Designing an antibody Fv against an acyl carrier protein

The target is an acyl carrier protein from Bacteroidales: MTREDIIAKVNSLLAEEFEIEESEFAPDANLKDTLQLDSINLVDLIALVQFNYKVTIPVEDLKKIQTFDNLYDYIFEHQAA

The starting design, numbered sequentially along each chain, is: VH: EVQLQQSGAELVKPGSSVKISCKTSGDTFTDYTMNWVKQSHGKSLEWIGNIDTEDGVTRYNQKFKGKATLTVDKSSSTAYIQLNSLTSEDSAVYYCARSYRRLLARLLNPDNYWGQGTTLTVSS VL: DIVMTQSPASLSASVGDTVTITCRASEFIGAILTWYQQKQGGSPQLLVYAASRLADAVPSRFSGSGSGTQFSLKINRLQPEDFGTYYCQHESSKSSAFGGGTKLEIK

The predicted pose of the binder on its target:
Amino acid sequence: MTREDIIAKVNSLLAEEFEIEESEFAPDANLKDTLQLDSINLVDLIALVQFNYKVTIPVEDLKKIQTFDNLYDYIFEHQAA
Amino acid sequence: EVQLQQSGAELVKPGSSVKISCKTSGDTFTDYTMNWVKQSHGKSLEWIGNIDTEDGVTRYNQKFKGKATLTVDKSSSTAYIQLNSLTSEDSAVYYCARSYRRLLARLLNPDNYWGQGTTLTVSS
Amino acid sequence: DIVMTQSPASLSASVGDTVTITCRASEFIGAILTWYQQKQGGSPQLLVYAASRLADAVPSRFSGSGSGTQFSLKINRLQPEDFGTYYCQHESSKSSAFGGGTKLEIK
């Protein structure tokens, strides 16, 4: 998938799950703040990514994923061809 | 044990309306959407629309706007489909089927609850 | 709107055969794909959810695979009770789409 395809589909999945408008997903916005995540429902975000993109996010990589752009880049770099 | 029980078969004249019910038992009614599906004889499944069982918000397949009206009665745990201006093209089996509202819940949980179907025959 | 294209439309096979049914989405749907079995006279019954997870009590000879836009349902060692019609479905909170179905006839 292209990065643009990833952005469109990730935003759609997150908007559906967390019931937040896609218009609130600025690329440089903080993921946890925008989606109102706590430590419990952060697992839900990880699960959605793994189910839909077959991308596993190890605990040590969570620190690298702070903004929406960080999430898109992570998925793009770790996606299977 | 969860069951979706639909009302019985209907034989109606062209131009009339019909209301088909789908009652949920064995579980809470809320936290789901109720879907309605049409299957003409020997044909595939067509999604008609869904309704949120908590707030009554509906979504329709564009093909069925004006044909179908979806409602719920939370007090009786019953969803309804009303079909208007019936023609022979509306003759089919109609199913209700529930789904979790939340995407992750649908991905993690095998929710396999369909009604038994209601046969509608529109004859002149 | 997402279109689900299912093939073949019909399939004849013998008991003991292995068969594969395919489903293609018109755009990326990730793993949000369900397989149903419908026997004559009955309601659709869940076989596979989340593209590859077997529903409760479904025999292990059924398997789902795929992600993104391309999906398959495989039935190994076909049994007489597997006769019927199979459907794929994609569902979101806003809409749902079914494939056209595959009628599996046992020779």

Every structure and effect on binding described here is a computer prediction, not a laboratory measurement.

Problem: Would the VL Ala31Gln variant outcompete the starting design for the target?

Solution: No, it is predicted to lose. VL Ala31 makes a backbone hydrogen bond to target Asn52, whereas the variant cannot be placed reliably. A backbone bond needs no long side chain, and glutamine may crowd it. The starting design remains the running best.

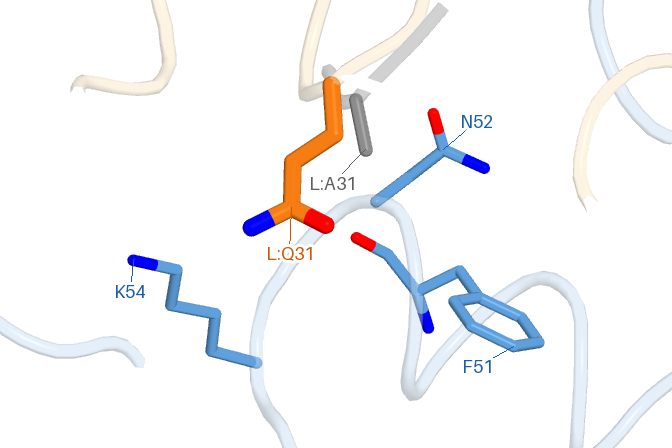
VL Ala31Gln is shown with the old side chain gray, the new one orange, and target Phe51, Asn52 and Lys54 blue. Here and below, any dashes link polar atoms that lie close in one sampled model; the text follows the consensus of the predictions, so the two can differ.

Problem: Which better describes the variant with VH Leu104Ile and VL Phe28Tyr: a stronger binder than the running best, or a weaker one?

Solution: A weaker one, by prediction. VH Leu104 rests against target Asp44, Ala47, Leu48 and Phe51, and VL Phe28 against target Met1, Lys9 and Tyr53. The variant has no dependable placement. A shifted branch or an added hydroxyl could spoil these fits, but this step cannot say which.

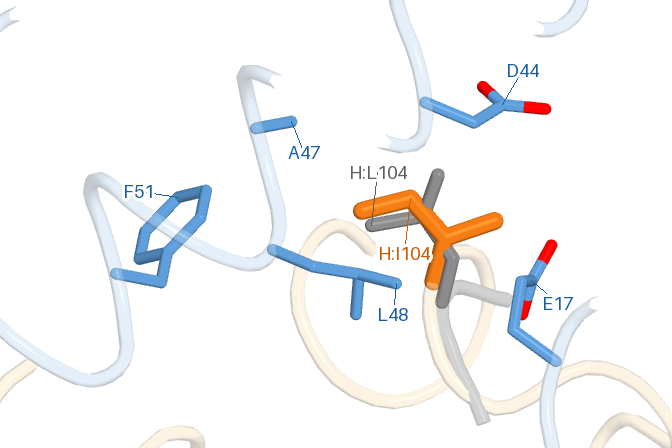
VH Leu104Ile is shown with target Glu17, Asp44, Ala47, Leu48 and Phe51.

Problem: Tighter or looser binding after VL Phe28His?

Solution: Neither, really; predicted binding is about the same, so phenylalanine stays. Histidine still meets target Met1 and Tyr53 but gives up the packing and backbone hydrogen bond with target Lys9, while VH Leu107 loses touch with target Phe51. These losses appear tolerable.

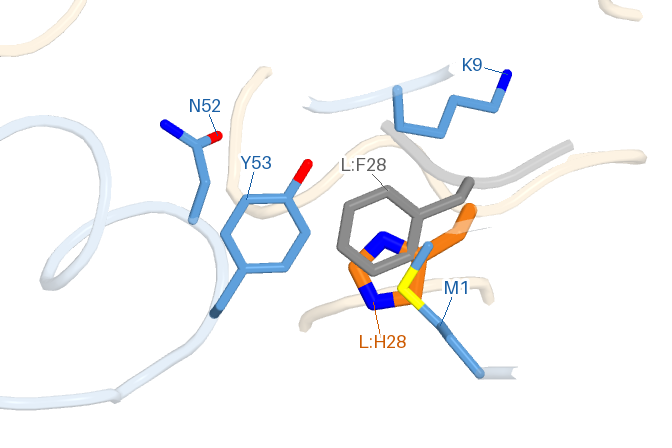
VL Phe28His is shown with target Met1, Lys9 and Tyr53.

Problem: Which direction does binding move with VL Phe28Leu?

Solution: Downward, in the model. Phenylalanine's contacts with target Met1, Lys9 and Tyr53 give way to an uncertain complex. Since histidine is tolerated and leucine is not, a flat ring may matter more here than greasiness.

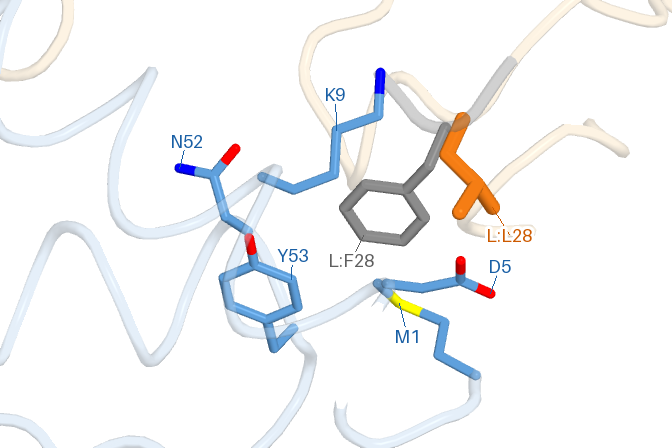
VL Phe28Leu is shown with target Met1, Asp5, Lys9 and Tyr53.

Problem: Would a variant with VH Leu107Met and VL Ser92Arg outcompete the running best?

Solution: Yes, it is predicted to, and it becomes the running best. The flexible methionine keeps leucine's contact with target Phe51 and also reaches Asn52. Where serine only grazes target Glu16, arginine lies against it, forms a salt bridge, and hydrogen-bonds to target Ser12, including its backbone. A long, positive side chain suits this acidic helix, though either substitution could supply the gain.

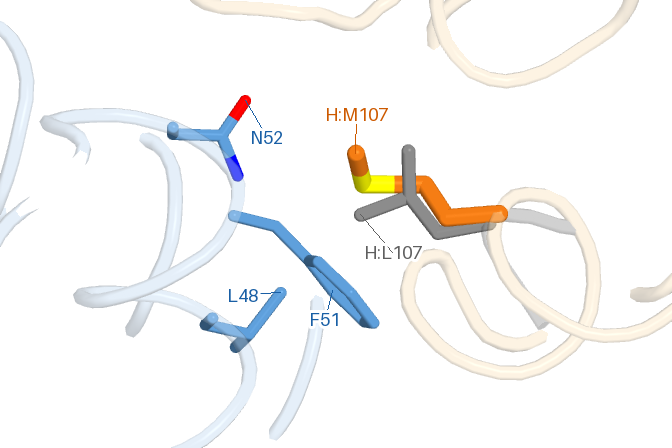
VH Leu107Met is shown with target Leu48, Phe51 and Asn52.

Problem: Is the VH Arg102Tyr variant a stronger binder than the running best, or a weaker one?

Solution: A far weaker one, as computed. The arginine hydrogen-bonds to the backbone of target Glu17 and forms a salt bridge with target Glu19. With tyrosine, no convincing arrangement emerges, plausibly because a neutral ring cannot replace that charge pairing.

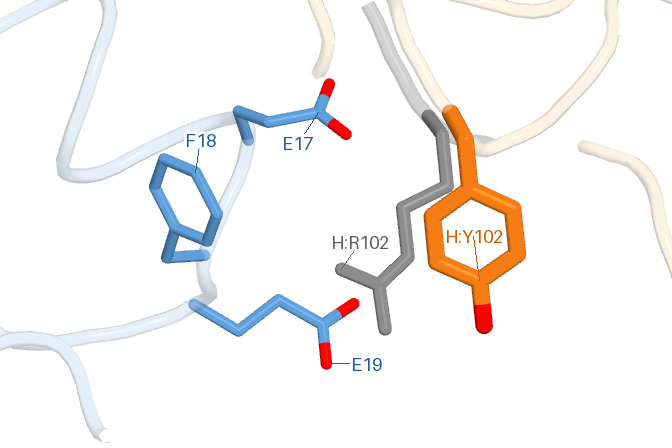
VH Arg102Tyr is overlaid on the earlier design's pose, beside target Glu17, Phe18 and Glu19.

Problem: Tighter or looser binding after VL Glu91Ile and VL Ser93Asn?

Solution: Tighter, the prediction says, and both are carried forward. Neither residue at VL 91 touches the target steadily, and VL Asn93 repeats serine's packing and backbone hydrogen bond with target Glu16, so the local contacts do not explain the gain. Elsewhere, VH Arg101 acquires a salt bridge to target Glu19. Shedding a negative charge may also help against an acidic target.

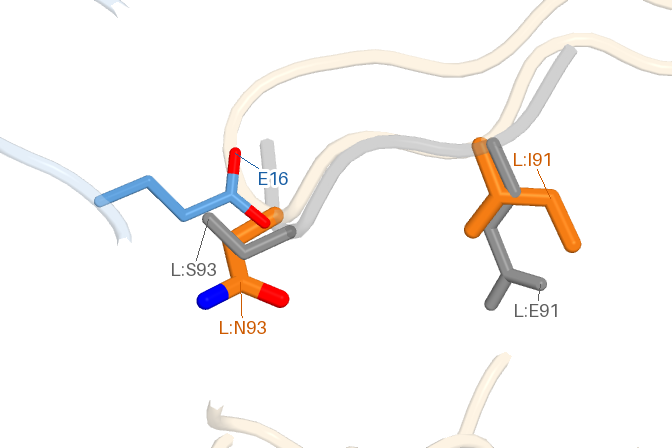
VL Ser93Asn and VL Glu91Ile are shown with target Glu16.

Problem: Which direction does binding move with VL Gly30Arg?

Solution: Steeply downward, by prediction. The glycine just brushes target Asn52, and the variant finds no settled position. The loop may need glycine's small size or its unusual backbone freedom, both of which arginine removes.

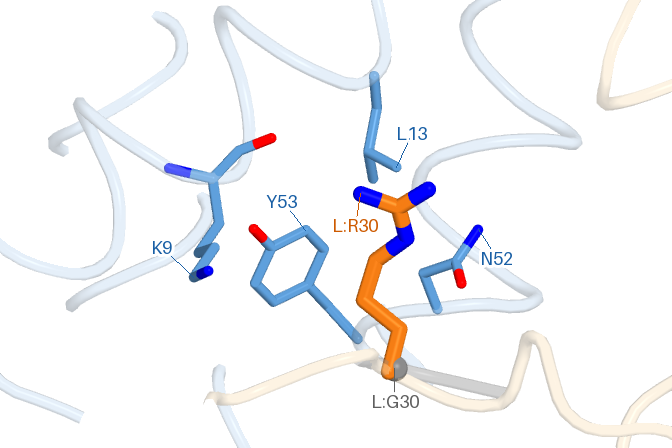
VL Gly30Arg is overlaid on the earlier design's pose, beside target Lys9, Leu13, Asn52 and Tyr53.

Problem: Would a variant with VH Leu104Phe and VH Leu108Tyr outcompete the running best?

Solution: No, it is expected to lose. Both leucines lie against target Phe51, and neither replacement does. VH Phe104 keeps the backbone hydrogen bond to target Glu17 but trades target Ala47 for Leu48, while VH Tyr108 hydrogen-bonds to that alanine's backbone. VL Ala31 and VL Ala50 pick up target Phe51, but VH Met107 and VL Ile32 lose target Asn52. The larger rings seem to rearrange a patch that leucines fit better.

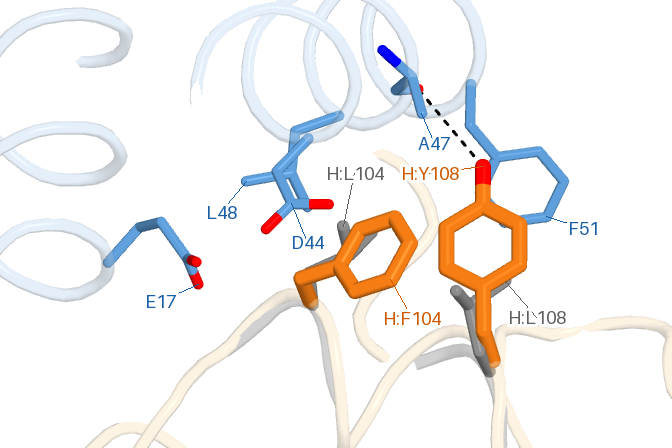
VH Leu104Phe and VH Leu108Tyr are shown with target Asp44, Ala47, Leu48 and Phe51.

Problem: Which better describes the variant with VL Glu27Ser and VL Ala31Tyr: stronger than the running best, or weaker?

Solution: Much weaker, in the model. Serine cannot keep glutamate's salt bridge to target Lys9, and tyrosine adds bulk where alanine's backbone bonds to target Asn52. Either could be costly, and the variant's own contacts are too uncertain to read.

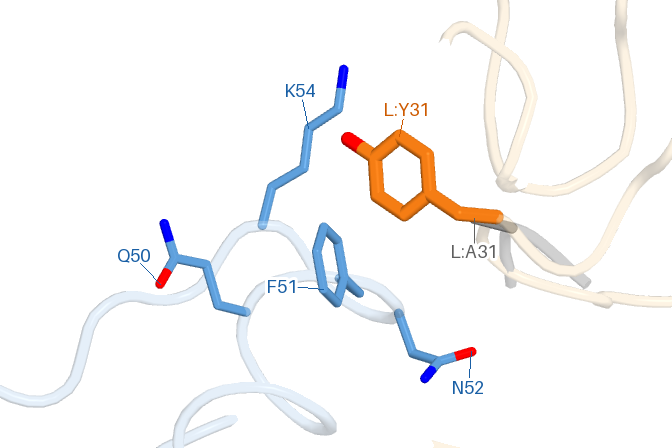
VL Ala31Tyr is shown with target Gln50, Phe51, Asn52 and Lys54.

Problem: Tighter or looser binding after VH Met107Lys and VL Ala31Asn?

Solution: Far looser, as predicted, with no trustworthy placement. Lysine brings a charge to where methionine meets target Phe51 and Asn52, and asparagine enlarges the alanine bonded to that same Asn52. Every larger residue tried at VL 31 accompanies a loss, which suggests tight space, although only glutamine is tested alone.

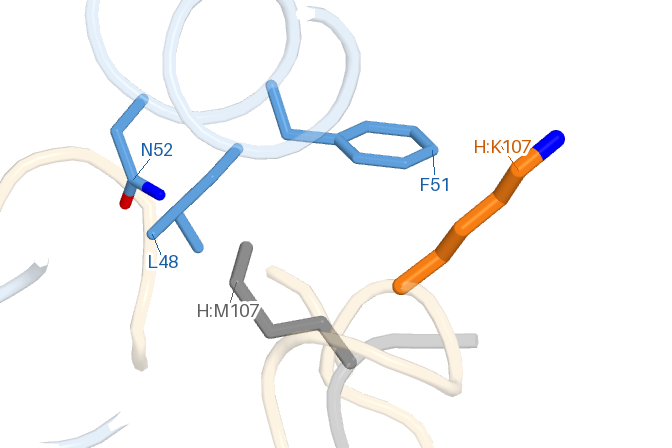
VH Met107Lys is overlaid on the earlier design's pose, beside target Leu48, Phe51 and Asn52.

Problem: Which direction does binding move with VH Leu103Tyr and VL Gly30Glu?

Solution: Sharply downward, as computed. VH Leu103 nestles among target Leu13, Glu16 and Leu48, where tyrosine may be too large. Yet the variant's geometry is unresolved, and losing the glycine beside target Asn52 might suffice, as it does with arginine.

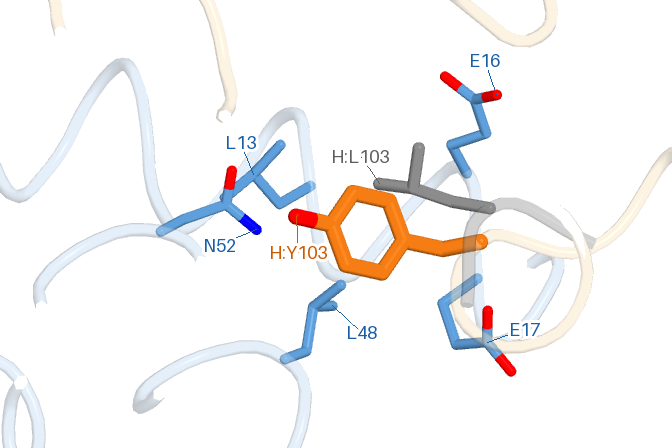
VH Leu103Tyr is overlaid on the earlier design's pose, beside target Leu13, Glu16, Glu17 and Leu48.

Problem: Would VL Phe28His, made in the present running best, outcompete it for the target?

Solution: Yes, it is predicted to, and histidine is kept. It retains target Met1 and Tyr53 and drops Lys9, so the contacts do not explain the gain. The same substitution is neutral in the starting design; here, phenylalanine already lacks its backbone bond to target Lys9, so there may be less to lose. A substitution's value can depend on its surroundings.

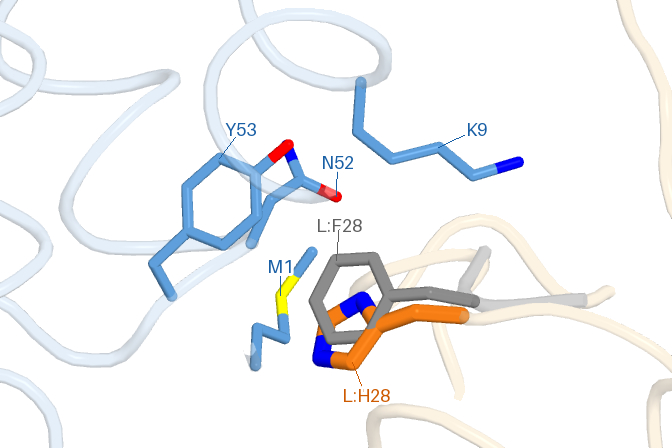
VL Phe28His is shown with target Met1, Lys9, Asn52 and Tyr53.

Problem: Is the variant with VH Leu104Phe and VH Arg106Tyr a stronger binder than the running best, or a weaker one?

Solution: A far weaker one, by prediction, and its position on the target is unclear. Tyrosine cannot reproduce arginine's salt bridge with target Glu16, and phenylalanine may disturb leucine's fit against target Ala47, Leu48 and Phe51. Their effects cannot be separated.

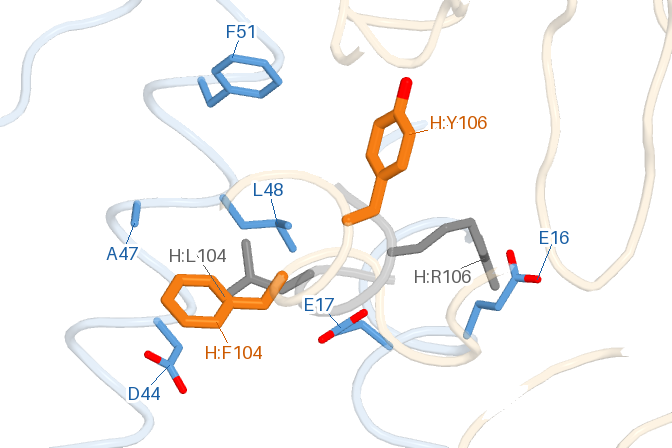
VH Leu104Phe and VH Arg106Tyr are shown with target Glu16, Glu17, Ala47, Leu48 and Phe51.

Problem: Tighter or looser binding after VH Leu103Gln and VH Arg106Asn?

Solution: Much looser, in the model, which yields no reliable complex. Glutamine puts a polar group where leucine meets target Leu13 and Leu48, and asparagine lacks arginine's reach and charge for target Glu16. Either or both may be responsible.

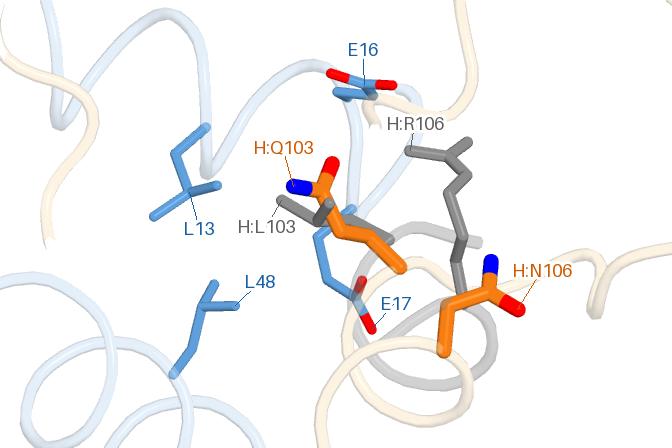
VH Leu103Gln and VH Arg106Asn are shown with target Leu13, Glu16, Glu17 and Leu48.

The best design overall carries VH Leu107Met with VL Phe28His, Glu91Ile, Ser92Arg and Ser93Asn. It is predicted to bind far better than the start, through a confidently modelled interface, and its sequence is: VH: EVQLQQSGAELVKPGSSVKISCKTSGDTFTDYTMNWVKQSHGKSLEWIGNIDTEDGVTRYNQKFKGKATLTVDKSSSTAYIQLNSLTSEDSAVYYCARSYRRLLARMLNPDNYWGQGTTLTVSS VL: DIVMTQSPASLSASVGDTVTITCRASEHIGAILTWYQQKQGGSPQLLVYAASRLADAVPSRFSGSGSGTQFSLKINRLQPEDFGTYYCQHIRNKSSAFGGGTKLEIK

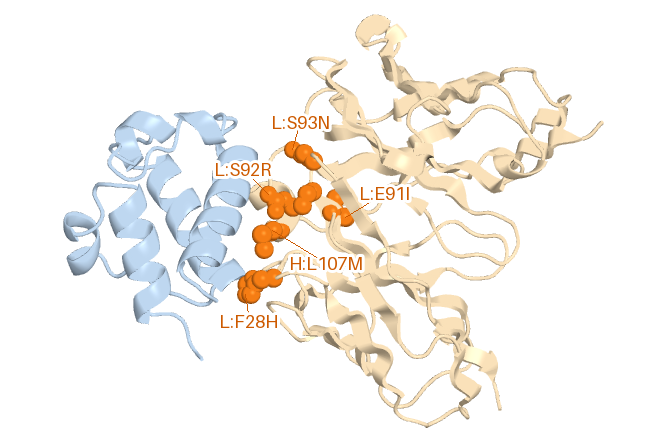
The final complex is shown with the target pale blue, the binder pale orange, and side chains that differ from the start as orange spheres.

What, then, does this target want? The predictions favor a nonpolar, nonaromatic center on the third VH binding loop: Leu103 against target Leu13 and Leu48, and Leu104, Met107 and Leu108 around target Phe51. Beside it they favor arginines, with VH Arg102 facing target Glu17 and Glu19, and VH Arg106 and VL Arg92 facing target Glu16. The preferred VL also has Asn93 against that glutamate, an uncharged Ile91, Glu27 paired with target Lys9, and a ring at 28, best as histidine, against target Met1 and Tyr53.

The predictions disfavor enlarging VL Gly30 or Ala31, putting leucine at VL 28, and exchanging VH Arg102 for tyrosine. Less certainly, because the evidence comes from paired substitutions, they also disfavor removing the charges at VH 106 and VL 27, or bringing aromatic, polar or charged side chains into the nonpolar center.